# Designing a nanobody against a BrnT family toxin

The target is a BrnT family toxin from Treponema: MERNTEFVYLDTFVWDTDKNELNKKKHGGVSFELASRVFNDPLLYNVYDYSHSDDEYREKYIGKIEGHYIVSVIATDRDNLIRLISARKADKMEVRCYEENAKRIQSY

The starting nanobody, numbered sequentially along its chain, is: DVQLVESGGGLVQAGGSLRLSCAASGFTSPFGPMYWGRQAPGKGREWVSGINYGGTSAAYASSVKGRFTISRDNAKNTLYLQMNNLKPEDTALYYCARQNSEVEPPDYYWGQGTQVTVSS

This is the structural model for those sequences.
Amino acid sequence: MERNTEFVYLDTFVWDTDKNELNKKKHGGVSFELASRVFNDPLLYNVYDYSHSDDEYREKYIGKIEGHYIVSVIATDRDNLIRLISARKADKMEVRCYEENAKRIQSY
Amino acid sequence: DVQLVESGGGLVQAGGSLRLSCAASGFTSPFGPMYWGRQAPGKGREWVSGINYGGTSAAYASSVKGRFTISRDNAKNTLYLQMNNLKPEDTALYYCARQNSEVEPPDYYWGQGTQVTVSS
Repeated sequence: MERNTEFVYLDTFVWDTDKNELNKKKHGGVSFELASRVFNDPLLYNVYDYSHSDDEYREKYIGKIEGHYIVSVIATDRDNLIRLISARKADKMEVRCYEENAKRIQSY
Repeated sequence: DVQLVESGGGLVQAGGSLRLSCAASGFTSPFGPMYWGRQAPGKGREWVSGINYGGTSAAYASSVKGRFTISRDNAKNTLYLQMNNLKPEDTALYYCARQNSEVEPPDYYWGQGTQVTVSS
């Protein structure tokens, strides 16, 4: 297996090229380039990701991408950059969480 | 320790301008959006504006759109609200807010606020 890791640096984002390719295969073609756009959503939902090991701090980000659907992104802070780890189309529960949070924010 | 500290409020005549600041510190993850809200006497909290981490996308309540501009400076961990053409209806305690991502469902951190009073 290749041991060299190639990273992409784009604006405030960073990701492992091999992880991006794996993510596209696993998650219906969702790329990290596309997924990074959830961070343009001012109603972005974020929560600590309890489902991963305790080897590093990770958060789940659920946001709306301009052009119609909600994406769930796992990311971490690496040297003040947003390191993308995985991304997929949000499931029904995640969509509900996003929508309920957006209503709470905007109904104050 | 998480802190959100607002400043820049005051008394201003209708039609005037103010710029609010919110200094943020102690957050584990810096990448979430930030918000301004307000609470007028005898009323509930009202969402005013929000901005993404990158500062490139903002949203506004209809009552302030075109008059208020939200911005942030991530190097200083500071959120701003430029308020122009102020009206007596804008009189309120203004506070900044951010999601507490360490609980599910998320709750919010928010500051003590800074008072804005607009005289007619």

All structures and changes in binding described here are computed predictions, not experimental observations.

## Design 1: Asn52Phe

Problem: What happens when Asn52Phe puts an aromatic ring in the binder's CDR2?

Solution: Predicted affinity falls sharply. Asn52 hydrogen-bonds to the backbone of target Phe39 and rests against target Asn40, while the mutant cannot be placed reliably on the target. Phenylalanine's side chain cannot make that bond, so the site may prefer a small polar group.

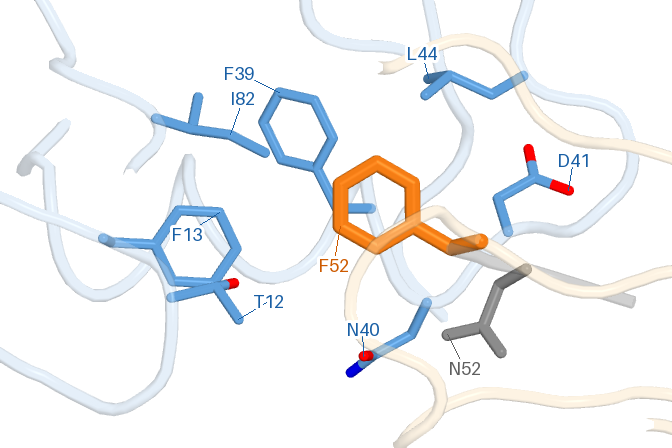
Asn52Phe, with the old side chain in gray, the new one in orange, and target residues including Phe39 and Asn40 in blue. Only one of the repeated predictions is pictured each time, with dashes for its possible hydrogen bonds; the text counts only contacts that most of the models share.

## Design 2: Pro33Ile

Problem: How does Pro33Ile, an exchange of nonpolar residues in CDR1, fare?

Solution: It ranks far worse than the starting design, still the running best. Pro33 sits against target Pro42 and Leu44, and with isoleucine no dependable complex emerges. Proline's compact shape or its restraint on the backbone probably matters more than hydrophobicity alone.

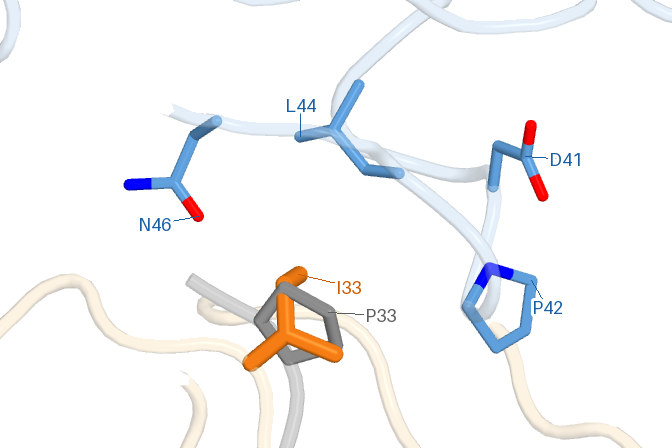
Pro33Ile beside target Pro42, Leu44 and Asn46.

## Design 3: Ser101Phe and Tyr108His

Problem: What follows from pairing Ser101Phe with Tyr108His in CDR3?

Solution: The calculation strongly disfavors the pair. Ser101 lies along target Asn46 and Val47, pairs its backbone with Tyr48 and hydrogen-bonds to Glu59. Binder Tyr108 bonds to target Asn101 and touches Ile105. The mutant's placement is uncertain. Phenylalanine may crowd the target strand, but neither mutation is tested alone.

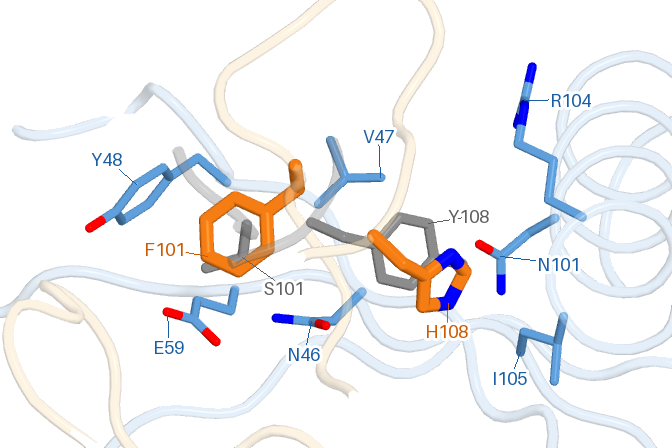
Ser101Phe and Tyr108His with target Tyr48, Glu59, Asn101 and Ile105.

## Design 4: Phe31Lys, Asn52Leu, Ser101Phe and Pro106Lys

Problem: Phe31Lys, Asn52Leu, Ser101Phe and Pro106Lys span all three CDRs. What is their joint effect?

Solution: Predicted affinity falls steeply, and no clear binding mode remains. In the running best, Phe31 nestles among target Tyr61, Asp77, Asn80, Leu81 and Ile82, while Pro106 meets target Tyr45 and Arg104. Flexible, charged lysines probably replace these rings poorly, though the other mutations could also be responsible.

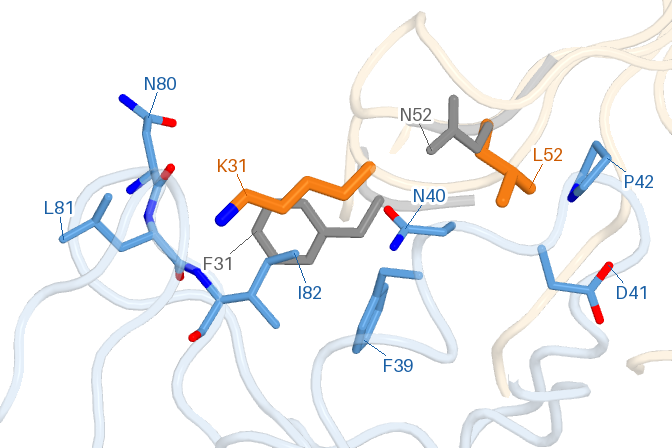
Phe31Lys and Asn52Leu, laid onto the earlier design's pose, near target Phe39, Asn40, Leu81 and Ile82.

## Design 5: Thr28Asp and Pro33Ala

Problem: Where does a CDR1 carrying Thr28Asp and Pro33Ala rank?

Solution: It ranks far worse, without a trustworthy pose. Thr28 originally touches target Tyr57, and Pro33 covers target Pro42 and Leu44. The result fits a need for proline, as design 2 suggests, but the added negative charge may contribute.

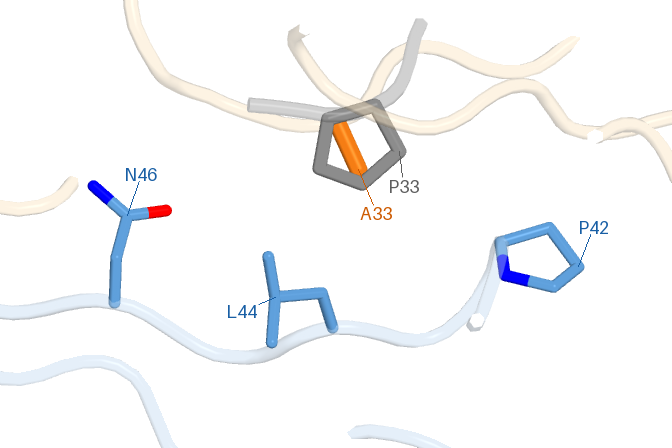
Pro33Ala facing target Pro42, Leu44 and Asn46.

## Design 6: Tyr108Ile

Problem: What does Tyr108Ile do by removing a ring and its hydroxyl from CDR3?

Solution: Predicted affinity is about unchanged, and the mutation is not kept. The hydrogen bond to target Asn101 disappears, and isoleucine only grazes target Ile105. Binder Gln99 also loses its bond to the backbone of target Asn46. These interactions appear dispensable in this setting.

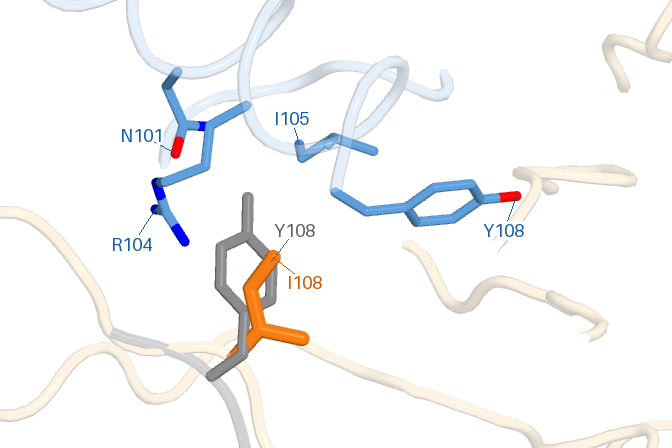
Binder Tyr108Ile near target Asn101, Arg104 and Ile105.

## Design 7: Gly32Glu

Problem: How does the calculation treat Gly32Glu, which adds an acidic side chain to CDR1?

Solution: It is heavily disfavored. Gly32 makes only glancing contact with target Asn46, and the mutant has no reliable placement. Glutamate might lack room, repel target Glu59 or disturb a loop shape that needs glycine. The contacts do not settle which.

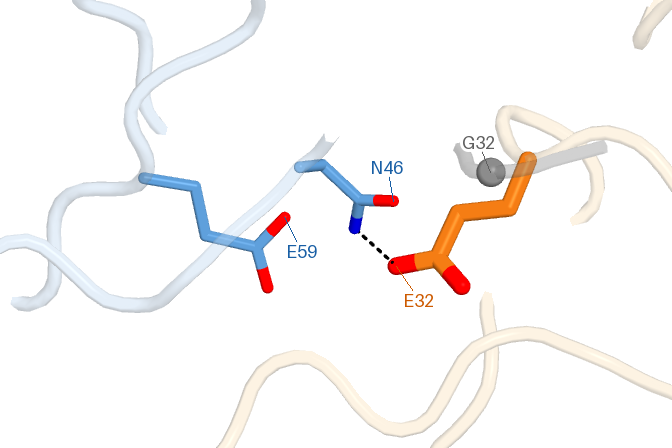
Gly32Glu with target Asn46 and Glu59.

## Design 8: Ser101Met

Problem: Does predicted affinity change when Ser101Met lengthens a CDR3 side chain?

Solution: It falls. Methionine lies against target Asn46, Val47, Tyr48 and Glu59, but serine's backbone pairing with Tyr48 and its bond to Glu59 are gone. Binder Glu102 and Glu104 lose their holds on target Tyr50 and Val47, while binder Thr28 trades contact with target Tyr57 for a bond to Tyr48. The longer side chain seems to shift CDR3 away from the target strand.

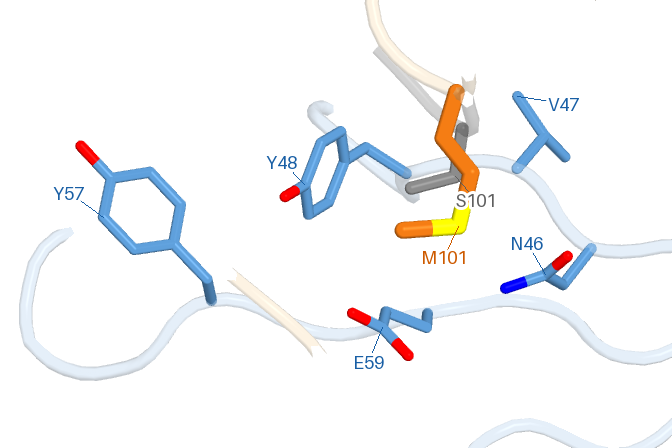
Ser101Met among target Asn46, Val47, Tyr48 and Glu59.

## Design 9: Phe31His, Thr56Val, Gln99Thr and Tyr108Gln

Problem: What comes of combining Phe31His in CDR1, Thr56Val in CDR2, and Gln99Thr and Tyr108Gln in CDR3?

Solution: The design ranks far worse and cannot be positioned with confidence. Histidine is more polar than the phenylalanine beside target Leu81 and Ile82, and threonine may be too short for Gln99's bonds to the target backbone at Leu44 and Asn46. Thr56 only brushes target Asn40, and binder Tyr108 has tolerated one replacement, so those sites are less obvious suspects.

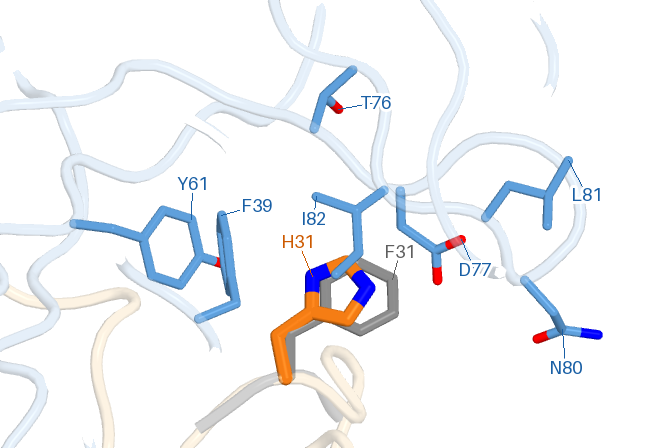
Phe31His, laid onto the earlier design's pose, among target Tyr61, Asp77, Leu81 and Ile82.

## Design 10: Ser57His

Problem: What happens when Ser57His brings an imidazole ring into CDR2?

Solution: Predicted affinity rises, making this the running best. Serine touches target Asn40 and hydrogen-bonds to its backbone. Histidine keeps the contact without the bond, and binder Phe31 loses touch with target Leu81. The ring may cover Asn40 better, but the contacts do not explain the gain.

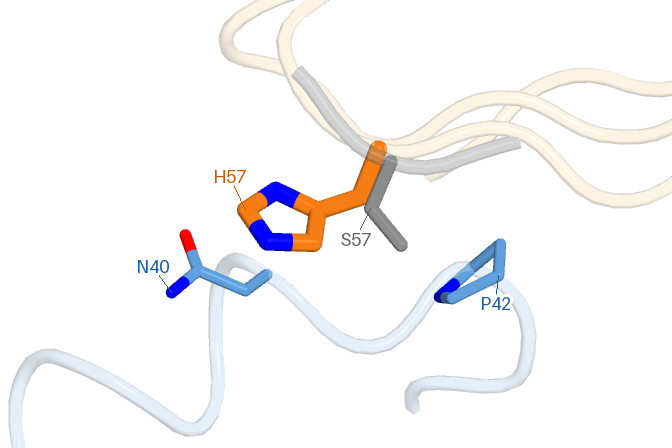
Ser57His next to target Asn40 and Pro42.

## Design 11: Tyr35Lys and His57Gln

Problem: How do Tyr35Lys in CDR1 and His57Gln in CDR2 affect the new running best?

Solution: Together they are strongly disfavored by the calculation, which finds no convincing complex. Tyr35 bonds to the backbone of target Pro42 and leans on Ile105, a double role that flexible lysine is unlikely to fill. Removing histidine from beside target Asn40 may add to the cost.

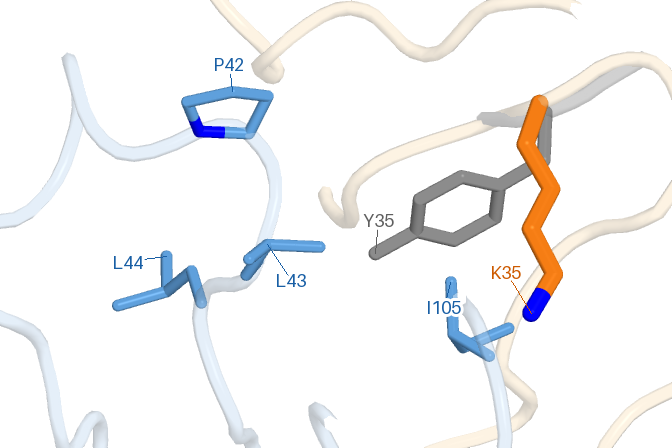
Tyr35Lys, laid onto the earlier design's pose, with target Pro42, Leu43 and Ile105.

## Design 12: Gln99Asn

Problem: What is the effect of shortening a CDR3 amide side chain with Gln99Asn?

Solution: The design ranks about level with the running best, which keeps glutamine. Gln99 here bonds to target Asn46 and the backbone of Leu44. Asparagine also bonds to Asn46, but takes that residue's backbone in place of Leu44's. This looks like an even trade.

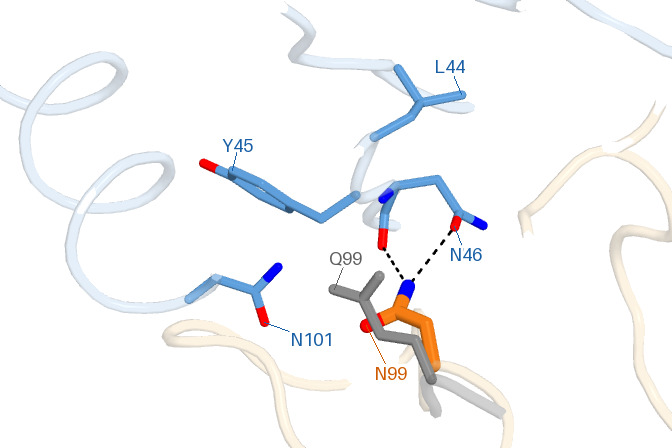
Gln99Asn alongside target Leu44, Tyr45 and Asn46.

## Design 13: Asn52Ile

Problem: How does Asn52Ile, a branched nonpolar replacement in CDR2, compare?

Solution: It ranks far worse. Isoleucine touches target Phe39 and Asn40 but lacks asparagine's bond to the Phe39 backbone. Binder Thr28 and Ser29 also lose bonds to target Tyr57 and Tyr61, despite new contacts elsewhere with target Pro42 and Tyr45. Together with design 1, this suggests that nonpolar contact is no substitute for the amide.

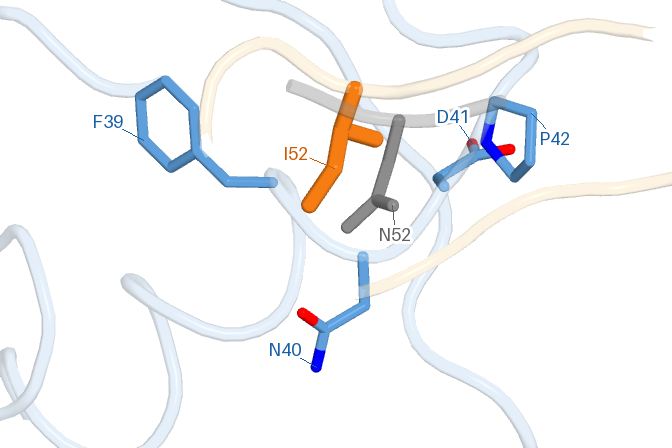
Asn52Ile against target Phe39 and Asn40.

## Design 14: Thr28Lys and Ser101Pro

Problem: What results from Thr28Lys in CDR1 together with Ser101Pro in CDR3?

Solution: The calculation favors the pair, and both join His57 in the running best. Lys28 stays against target Tyr57 without threonine's hydrogen bond. Pro101 touches target Asn46, Val47 and Glu59, losing the bond to Glu59 but, unlike methionine, preserving the backbone pairing with Tyr48.

Elsewhere, binder Phe31 and Gln99 gain packing, while Ser29 and Gln99 lose bonds to target Glu59 and Leu44, respectively. Proline may hold the loop in a shape suited to the target strand, although its effect cannot be separated from lysine's.

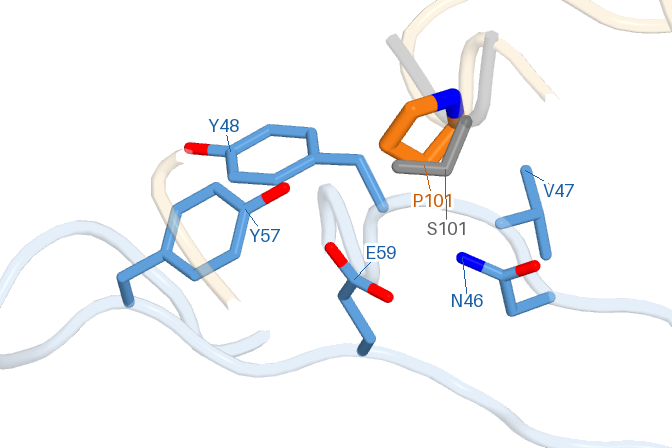
Ser101Pro with target Asn46, Val47, Tyr48 and Glu59.

## Design 15: Tyr35Phe, Gln99Phe, Pro101Trp and Glu104Ile

Problem: How does a more hydrophobic face fare, with Tyr35Phe in CDR1 and Gln99Phe, Pro101Trp and Glu104Ile in CDR3?

Solution: Predicted affinity falls a long way, and the pose becomes uncertain. The mutations remove the groups that bond to the backbone of target Pro42 and Asn46, and replace the glutamate beside target Val47. Tryptophan also adds bulk where methionine was disfavored. Lost polar bonds and crowding are both plausible causes.

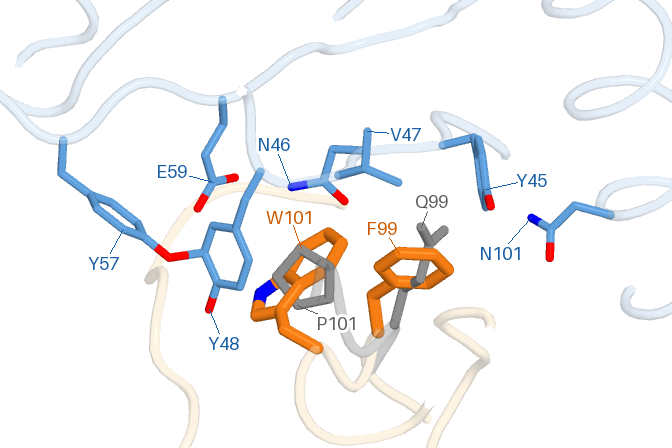
Pro101Trp and Gln99Phe near target Tyr45, Asn46, Val47 and Tyr48.

## Design 16: Ser29Phe, Pro30Ser, Gly50Met and Gln99Asn

Problem: What comes of Ser29Phe and Pro30Ser in CDR1, Gly50Met in CDR2 and Gln99Asn in CDR3?

Solution: The design ranks better, and all four mutations are carried forward. Gly50 scarcely reaches target Pro42, whereas methionine settles against target Pro42, Leu43 and Ile105. Asn99 keeps glutamine's contact with target Tyr45 and its bond to the Asn46 backbone, and also bonds to that residue's side chain.

Neither Phe29 nor Ser30 contacts the target consistently, so Ser29's bond to target Tyr61 is lost. Binder Lys28 moves from target Tyr57 to Asp77, and Phe31 from target Tyr61 toward Asn80. Methionine covering a hydrophobic patch is an appealing explanation for the gain, but no design isolates it.

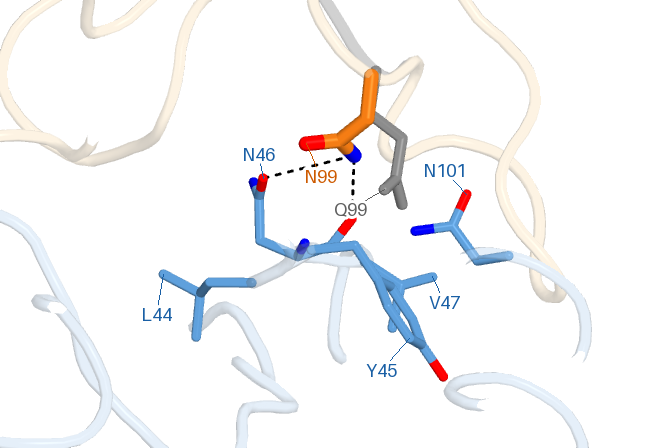
Gln99Asn with target Tyr45, Asn46 and Val47.

## Design 17: Lys28Asn, Asn99Leu, Val103Ala and Tyr108Val

Problem: Where does Lys28Asn in CDR1 rank when joined by Asn99Leu, Val103Ala and Tyr108Val in CDR3?

Solution: The combination ranks far worse, with no dependable pose. Leucine cannot reproduce Asn99's bonds to target Asn46, nor valine the tyrosine's bond to target Asn101. Lys28's contact with target Asp77 and Val103's faint one with target Val47 are also at stake. Given design 6, losing the amide may matter more than losing the tyrosine.

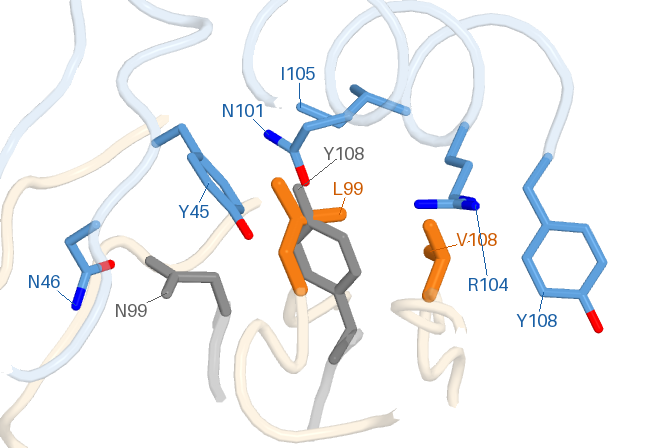
Binder Asn99Leu and Tyr108Val with target Tyr45, Asn46, Asn101 and Ile105.

## What this target wants from a binder

The best overall is design 16, which ranks far better than the start and has a confidently predicted interface. It carries Thr28Lys, Ser29Phe, Pro30Ser, Gly50Met, Ser57His, Gln99Asn and Ser101Pro.

Its sequence is: DVQLVESGGGLVQAGGSLRLSCAASGFKFSFGPMYWGRQAPGKGREWVSMINYGGTHAAYASSVKGRFTISRDNAKNTLYLQMNNLKPEDTALYYCARNNPEVEPPDYYWGQGTQVTVSS

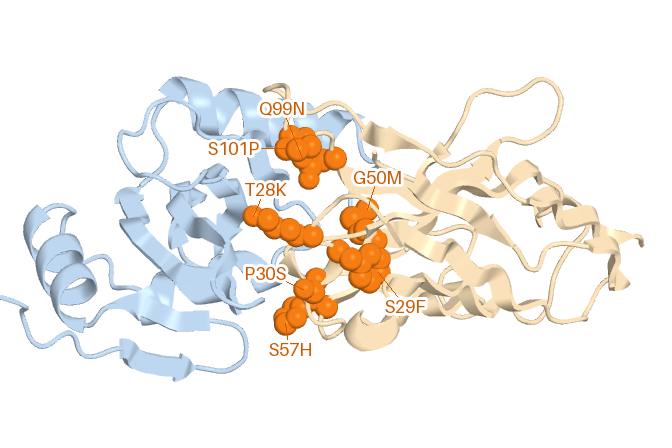
The final complex, with the target in pale blue, the binder in pale orange and side chains that differ from the start as orange spheres.

The predictions favor well-fitted nonpolar contact with target Pro42, Leu43, Leu44 and Ile105, supplied by binder Pro33, Tyr35, Trp47 and Met50, with Tyr35 also bonding to the backbone. Binder Phe31 covers another patch at target Leu81 and Ile82. Beside target Asn40, they favor histidine at binder position 57 and asparagine at 52, although the latter's bond to target Phe39 is absent from the final model.

Along the target strand from Tyr45 to Tyr48, the favored CDR3 has an amide at 99 and a compact residue at 101 that preserves backbone pairing. Binder Glu102 bonds to target Tyr50, Glu104 forms a salt bridge with target Lys60, and Pro106 rests on target Tyr45. Binder position 108 appears more forgiving, at least toward isoleucine.

For predicted affinity, the changes to avoid in the binder are hydrophobic replacements for Asn52, bulk at 101, glutamate at 32 and loss of Pro33. Replacing Phe31, Tyr35 or the amide at 99 also looks unfavorable, though that evidence comes only from combined mutations.